The target is a Pseudomonas protein from prophage PssSM-01, or possibly one domain of it: MENKVVIKAEMSSEQASALLASLKSEYSAALNEHWYADTYRYVPEQDRHTAIVLKNPAMGAQRRLIGALTYSLKTAK

The starting design is an 82-residue minibinder: SESEYQRGFREFKLTREEMQEFYRSFRRSRIRRARRRGASEEELRRLRRKIRRKRREVVRLYEKGKVEEVNFAEIAKILFSN

This is the structural model for those sequences.
């Protein structure tokens, strides 16, 4: 059974946008750093993104936050 | 909800500026790794040419689509393809 942590935070649209940009940058950099690492050398390319995220929980969290911020900013008026 | 996260992530898009940063990070990582593995100057020149071609393909996504943002997954697919 998987334990889940639920986070609820309020911030301005400006803060959310800045955080989203920062997360995009960090996620992209992490993917670049891992893609050619020896750890994933023998993982087929079509599977490697998923493998990288599975082995790096922070990237999984970043991906979920990117999704949440993108959605919330889109629905905010 | 889980569907909100999934929908938002499918709309994970990069502006040109964000794409340029991703590309530069990609290029840096590729070149650094090739050097550590003993690549010759000739091999590095070939790799740099390949990387520049990938950048041109990515830029075409913005130009031909006449869009300010492109989906992250599409960009990554081009950069990380063989």
């Amino acid at each position: 059974m998987e334990n889940k942590v639920v986070i609820k935070a309020e911030m301005s649209s400006e803060q959310a946008s800045a955080l989203l940009a920062s997360l995009k940058s960090e996620y992209s950099a992490a993917l670049n750093e891992h893609w050619y690492a020896d750890t994933y050398r023998y993982v087929p390319e079509q599977d490697r993104h998923t493998a990288i995220v599975l082995k790096n929980p922070a990237m999984g969290a970043q991906r979920r936050l990117i999704g949440a911020l993108t959605y919330s900013l889109k629905t905010a008026k | 909800s889980e569907s909100e996260y999934q929908r938002g992530f499918r709309e994970f898009k990069l502006t040109r500026e964000e794409m340029q940063e991703f590309y530069r990070s990609f290029r840096r990582s590729r070149i650094r790794r090739a050097r550590r593995r003993g690549a010759s100057e000739e091999e590095l020149r070939r790799l740099r040419r390949k990387i520049r071609r990938k950048r041109r393909e990515v830029v075409r996504l913005y130009e031909k689509g006449k869009v300010e943002e492109v989906n992250f997954a599409e960009i990554a697919k081009i950069l990380f393809s063989n």

All structures and binding outcomes here are computational predictions from a model, not measurements.

The site is mostly helical. The target's Tyr27, Leu31 and Ile66 offer a nonpolar surface, while Asn32, Trp35 and Tyr36 extend the site toward a loop, and charged residues include Lys24, Glu33 and Asp38. The binder meets it with helices 1, 2 and 4 and the segment linking the first two. Each design is made from and compared with the parent, meaning the best design so far.

## Design 1: positions 30 and 72

Binder arginine 30 goes to lysine and phenylalanine 72 to leucine, and the calculation favors the pair. In helix 2, Lys30 hydrogen-bonds to and rests against target Tyr36, as the arginine does. In helix 4, Phe72 reaches target Tyr27, Ser28 and Leu31, whereas the smaller leucine keeps only Tyr27. Binder Arg37 also no longer sits near the like charge of target Arg41, which may help, but the contacts do not clearly explain the gain. This design becomes the parent.

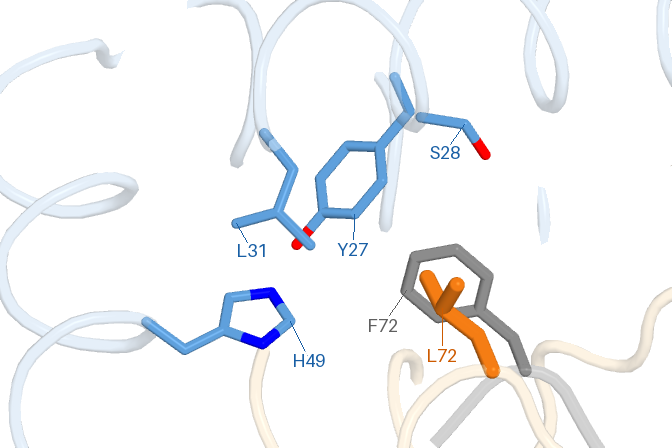
Phenylalanine 72 to leucine near target Tyr27, Ser28 and Leu31, with the old side chain gray, the new one orange and target residues blue. Only one of the repeated predictions is pictured each time, with dashes for its possible hydrogen bonds; the description keeps to bonds found in a majority of the models.

## Design 2: position 18

With glutamate 18 changed to aspartate, the modelled interaction gets much weaker. The parent's Glu18, in helix 2, forms a salt bridge with target Lys24, but the variant cannot be placed reliably on the target. Aspartate keeps the charge and is one methylene shorter, so reach probably matters here.

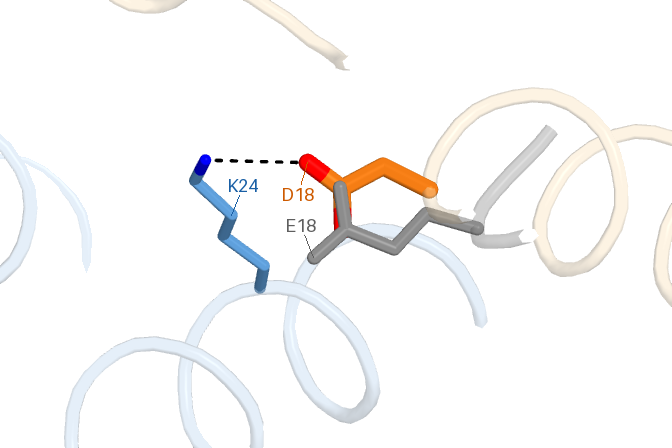
Glutamate 18 to aspartate beside target Lys24.

## Design 3: positions 14 and 80

Leucine 14 to phenylalanine, together with phenylalanine 80 to tyrosine, is strongly disfavored by the calculation. In the parent, Leu14 on the strand only grazes target Lys24, while Phe80 in helix 4 nestles against target Leu31, Asn32, Trp35 and Tyr36. The variant has no dependable binding geometry. A hydroxyl could be costly in that largely nonpolar patch, though the added bulk at 14 may also contribute.

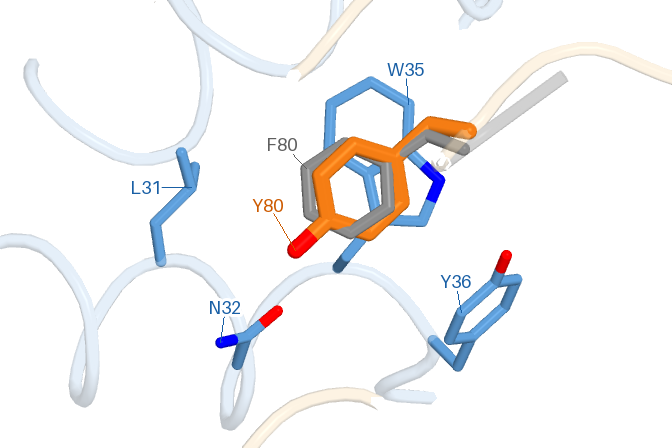
Phenylalanine 80 to tyrosine, overlaid on the parent's pose, with target Leu31, Asn32, Trp35 and Tyr36.

## Design 4: position 12

The mutation is phenylalanine 12 to glutamate, and the modelled interface deteriorates sharply. From the loop after helix 1, Phe12 lies against target Lys24, Tyr27 and Ile66. With glutamate, the binder's placement becomes uncertain. Although an acid might pair with the lysine, it is presumably a poor substitute for a ring covering nonpolar surface.

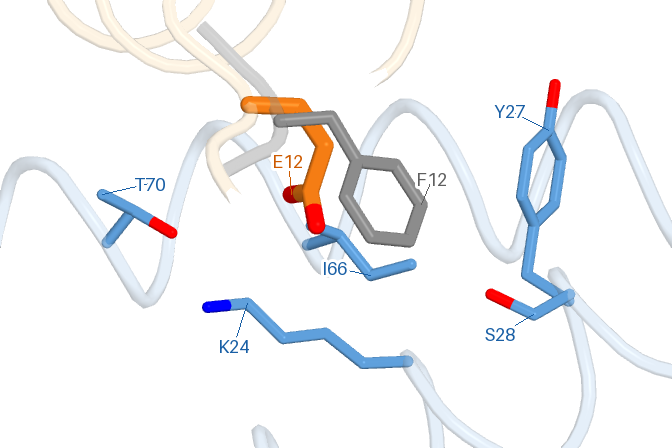
Phenylalanine 12 to glutamate among target Lys24, Tyr27 and Ile66.

## Design 5: positions 18 and 21

Changing glutamate 18 to tryptophan and glutamate 21 to serine gives a design far inferior by the score. In the parent, these helix 2 residues make the salt bridge to target Lys24 and a hydrogen bond to target Ser25, respectively. No trustworthy complex emerges for the variant. Tryptophan cannot supply the charge and serine may be too short for the hydrogen bond, but their effects cannot be separated.

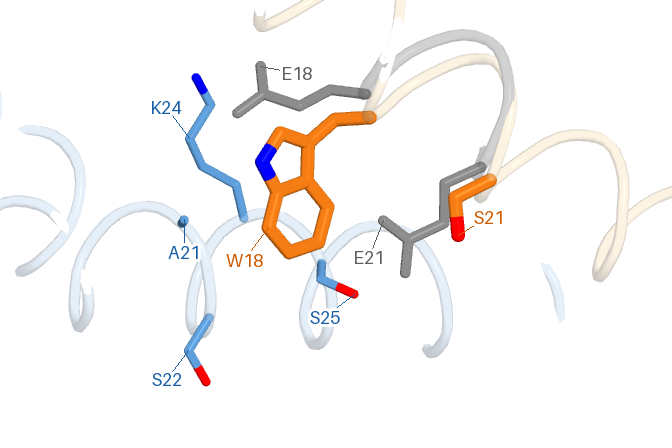
Glutamate 18 to tryptophan and glutamate 21 to serine, overlaid on the parent's pose, near target Lys24 and Ser25.

## Design 6: position 80

The calculation heavily disfavors phenylalanine 80 to tryptophan. The parent's phenyl ring fits against target Leu31, Asn32, Trp35 and Tyr36, whereas the tryptophan variant finds no convincing pose. Aromatic character alone is evidently insufficient, and the larger indole may not fit the space.

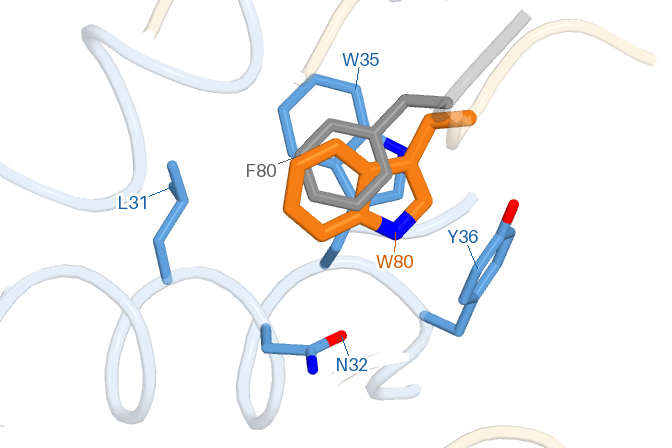
Phenylalanine 80 to tryptophan beside target Leu31, Asn32, Trp35 and Tyr36.

## Design 7: positions 30 and 33

Lysine 30 returns to arginine and arginine 33 goes to histidine, and the modelled interaction gets much stronger. Both helix 2 positions stay against target Tyr36, yet each gives up a hydrogen bond, position 30 to that tyrosine and position 33 to the backbone of target Glu33. Meanwhile binder Ser29 gains contact with target Asn32, including a hydrogen bond to its backbone. Perhaps the compact histidine lets the helix settle more snugly, although this comparison isolates neither mutation. Both are carried forward in the new parent.

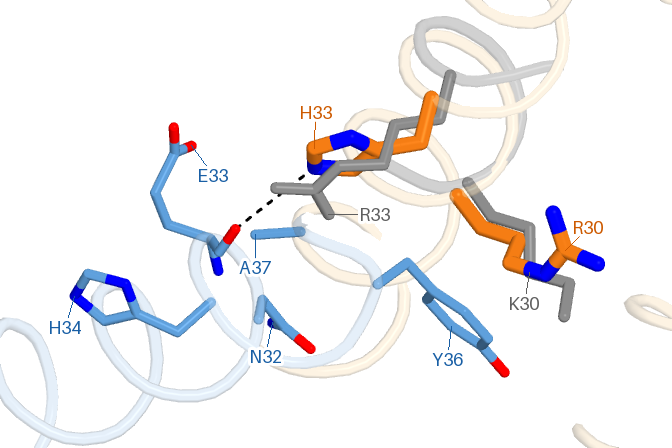
Arginine 33 to histidine and lysine 30 to arginine, facing target Asn32, Glu33 and Tyr36.

## Design 8: position 12

Phenylalanine 12 to aspartate is far inferior by the score. Where the ring presses against target Lys24, Tyr27 and Ile66, aspartate only brushes Lys24 and Ile66. Both acids now fare badly here, which supports the inference that this loop position needs a large nonpolar side chain.

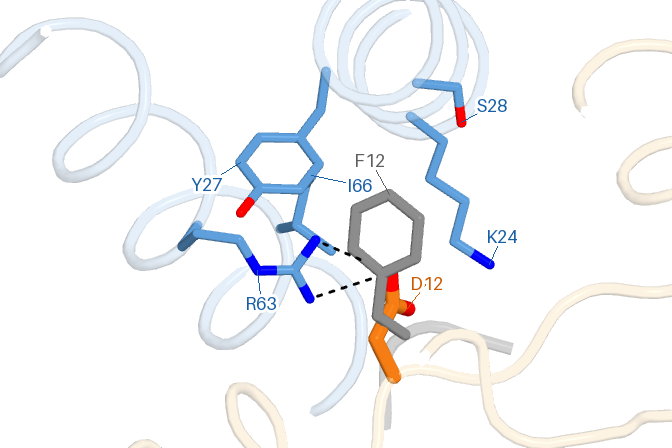
Phenylalanine 12 to aspartate with target Lys24, Tyr27 and Ile66.

## Design 9: positions 4 and 80

When glutamate 4 goes to methionine and phenylalanine 80 to tyrosine, the modelled interface deteriorates greatly. In this parent, Glu4 in helix 1 leans on target Arg64 and Ala68, and Phe80 occupies its usual patch. The variant's pose is too uncertain to read contacts from. Tyr80 is shared with design 3, making it the natural suspect, but it has a companion mutation both times.

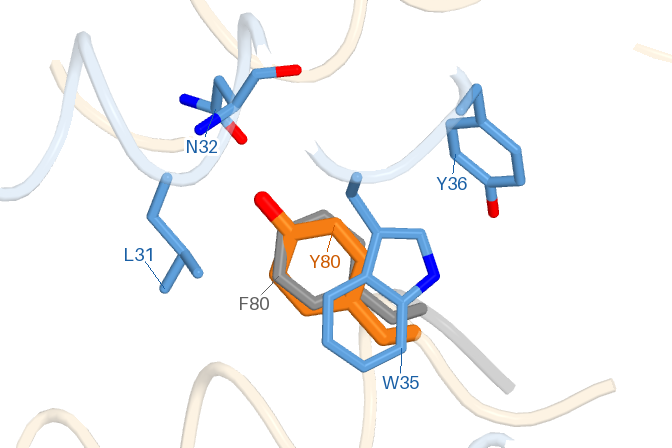
Phenylalanine 80 to tyrosine, superimposed on the parent's pose, against target Leu31, Asn32, Trp35 and Tyr36.

## Design 10: position 29

Serine 29 to alanine leaves the modelled interaction essentially unchanged. Alanine still touches target Asn32 from helix 2, but lacks the hydroxyl that bonds to that residue's backbone. This hydrogen bond therefore seems to add little and is unlikely to explain the gain in design 7. The parent keeps its serine.

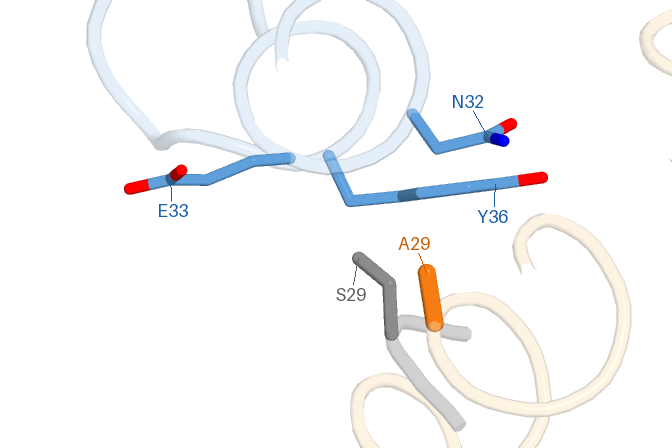
Serine 29 to alanine near target Asn32, Glu33 and Tyr36.

## Design 11: position 13

Lysine 13 to glutamate makes little difference to the calculation. This strand residue hydrogen-bonds to target Lys24 through its own backbone, which probably explains why reversing the side-chain charge is tolerated. Other contacts shift in both directions: for example, binder Phe9 and Phe22 pick up target Leu31, while binder Leu72 loses target Tyr27. The mutation is not kept.

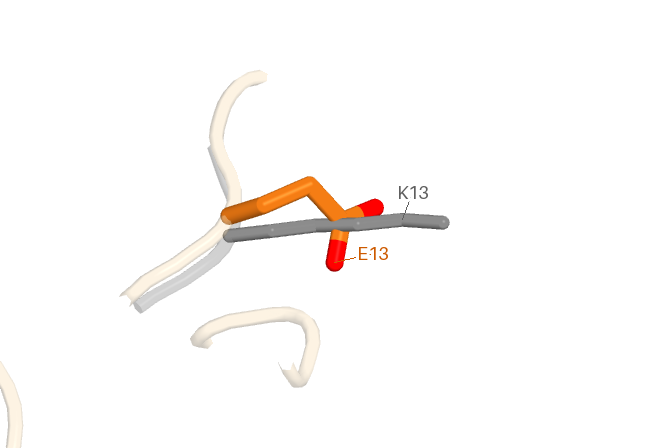
Lysine 13 to glutamate, with no target residue near enough to be drawn.

## Design 12: positions 8 and 26

Glycine 8 to arginine, paired with phenylalanine 26 to histidine, comes out roughly level by the score. Position 8 in helix 1 stays marginal, skimming target Arg63, Ile66 and Gly67 as glycine and target Arg64 and Ala68 as arginine. In helix 2, His26 preserves the contact with target Tyr36, plausibly because it too is a flat ring. Binder Phe22 gains contact with target Leu31, but the parent stands.

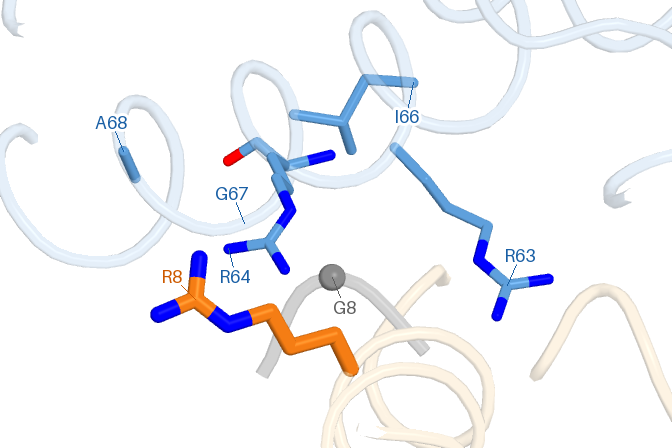
Glycine 8 to arginine alongside target Arg63, Arg64, Ile66, Gly67 and Ala68.

## Design 13: positions 22 and 30

With phenylalanine 22 changed to methionine and arginine 30 to histidine, the modelled interaction becomes far weaker. Met22 in helix 2 retains the contact with target Ser28 and the backbone hydrogen bond to target Asn32, but loses the ring's packing against Asn32. His30 stays on target Tyr36 and even adds a hydrogen bond, while binder Arg32 loses its salt bridge to target Glu33. Either loss could matter, and neither mutation can be blamed alone.

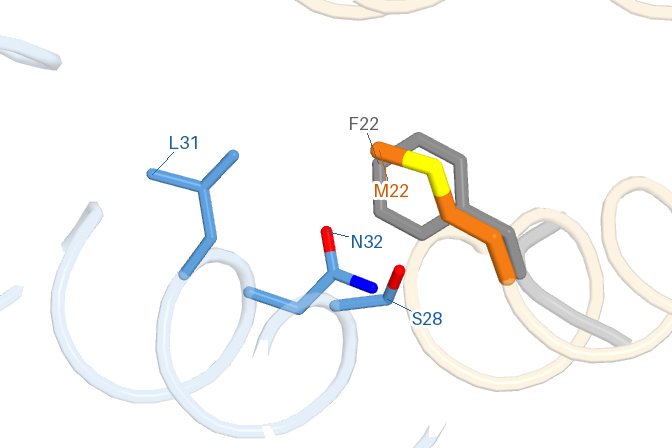
Phenylalanine 22 to methionine by target Ser28, Leu31 and Asn32.

## Design 14: positions 79 and 80

Leucine 79 to tryptophan plus phenylalanine 80 to serine is strongly disfavored by the calculation. In the parent's helix 4, Leu79 has only a glancing contact with target Tyr36, while Phe80 covers the adjacent patch. The variant cannot be positioned with any certainty. Serine probably leaves that patch bare, and a large ring one position away does not appear to compensate.

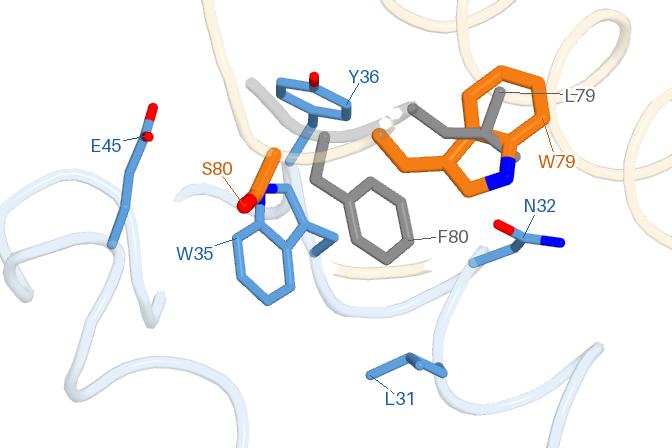
Phenylalanine 80 to serine and leucine 79 to tryptophan, overlaid on the parent's pose, with target Leu31, Asn32, Trp35 and Tyr36.

## Design 15: position 26

On its own, phenylalanine 26 to histidine is about equivalent by the score. Either ring rests on target Tyr36. Elsewhere, binder Ser25 gains packing against target Asn32 as Phe80 loses it, and binder His33 reaches target Ala37. Read with design 12, this suggests that Arg8 is also close to neutral. The parent retains Phe26.

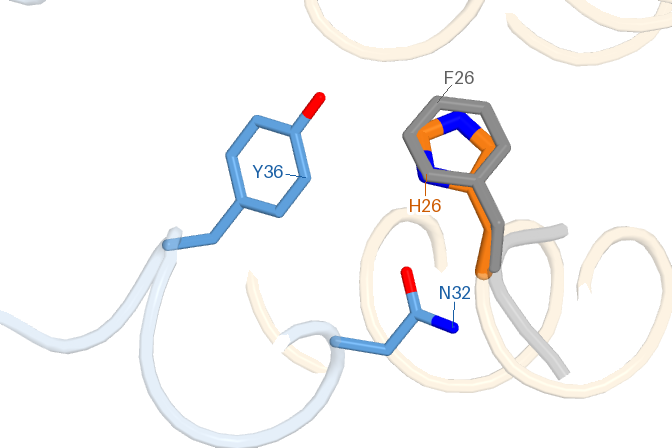
Phenylalanine 26 to histidine next to target Asn32 and Tyr36.

## Design 16: positions 22 and 76

Phenylalanine 22 goes to isoleucine and alanine 76 to glycine, and the modelled interface deteriorates severely. Like methionine, isoleucine keeps target Ser28 and the backbone hydrogen bond but no longer packs against target Asn32. A closer contact between binder Leu14 and target Lys24 does not offset the changes. The repeated loss points toward the ring at 22, although Gly76, which like the alanine has no persistent target contact, could destabilize helix 4.

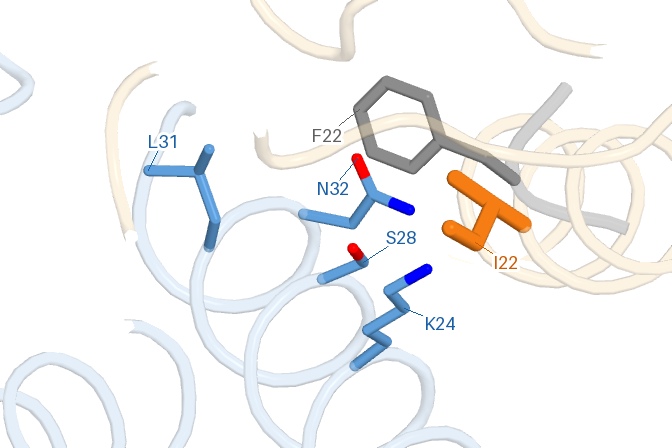
Phenylalanine 22 to isoleucine near target Ser28, Leu31 and Asn32.

## Design 17: position 72

Returning leucine 72 to phenylalanine greatly improves the modelled interface. Leucine touches only target Tyr27, while the ring spans Tyr27 and Leu31, probably covering this nonpolar surface more fully. Helix 1 also gains contacts, with binder Glu4, Tyr5 and Phe9 meeting target Tyr71, Ala68 and Tyr27, respectively. Binder Phe12 loses target Tyr27, and Ser29 its hydrogen bond to target Asn32. This single mutation cautions against crediting leucine for design 1, where positions 30 and 33 are different. The design becomes the parent.

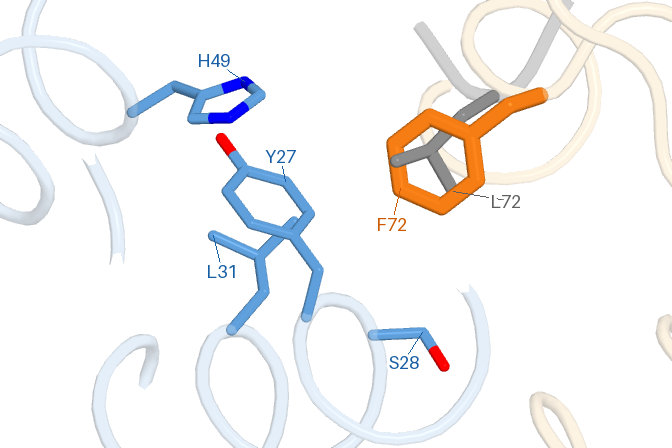
Leucine 72 to phenylalanine with target Tyr27, Ser28, Leu31 and His49.

## Design 18: positions 8 and 18

Combining glycine 8 to arginine with glutamate 18 to histidine makes the modelled interaction much weaker. The parent's Gly8 lightly contacts target Gly67, Thr70 and Tyr71, while Glu18 lies along target Lys24 and forms the salt bridge. The variant yields no reliable arrangement. Since Arg8 is tolerated in design 12, albeit in another parent, losing the acid at 18 is the likelier cause.

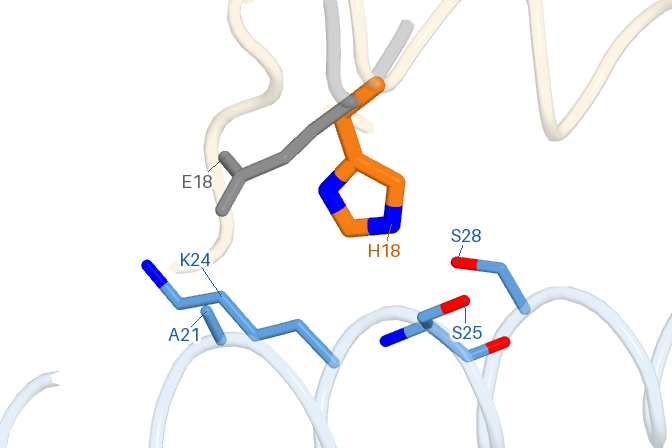
Glutamate 18 to histidine near target Ala21, Lys24, Ser25 and Ser28.

## The best design and what the target wants

Design 17 is the best overall: SESEYQRGFREFKLTREEMQEFYRSFRRSRIRHARRRGASEEELRRLRRKIRRKRREVVRLYEKGKVEEVNFAEIAKILFSN

It is far superior to the start by the score, and its interface is predicted with confidence. Because positions 30 and 72 have reverted, the sole difference is arginine 33 to histidine, which isolates that mutation as the source of the net gain. Here His33 sits against target Tyr36 and Ala37 and hydrogen-bonds to the backbone of target Glu33. This fit seems to outweigh the starting arginine's salt bridge with target Asp38.

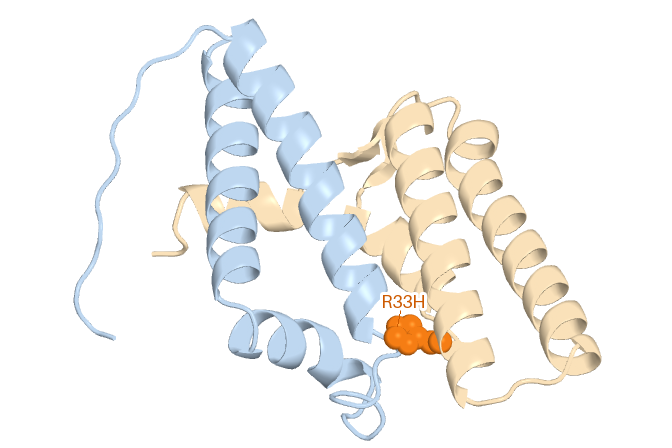
The whole final complex, with the target pale blue, the binder pale orange and His33, the side chain that differs from the start, as orange spheres.

The predictions favor a binder with phenylalanine at 12, 72 and 80, covering the target's nonpolar surface around Ile66, Tyr27, Leu31 and Trp35. Phenylalanine at 22, against target Ser28 and Asn32, probably belongs with them, though that evidence comes from paired mutations. They also favor glutamate at 18, with the charge and reach to pair with target Lys24, and histidine over arginine at 33. Binder positions 8, 13, 26 and 29 tolerate the substitutions tried, without benefit. The changes to avoid, by these predictions, are an acid at 12, a shorter acid at 18, tryptophan at 80 and, alongside Arg30 and His33, leucine at 72. Less directly, they argue against tyrosine or serine at 80, a ring at 18 and an aliphatic side chain at 22.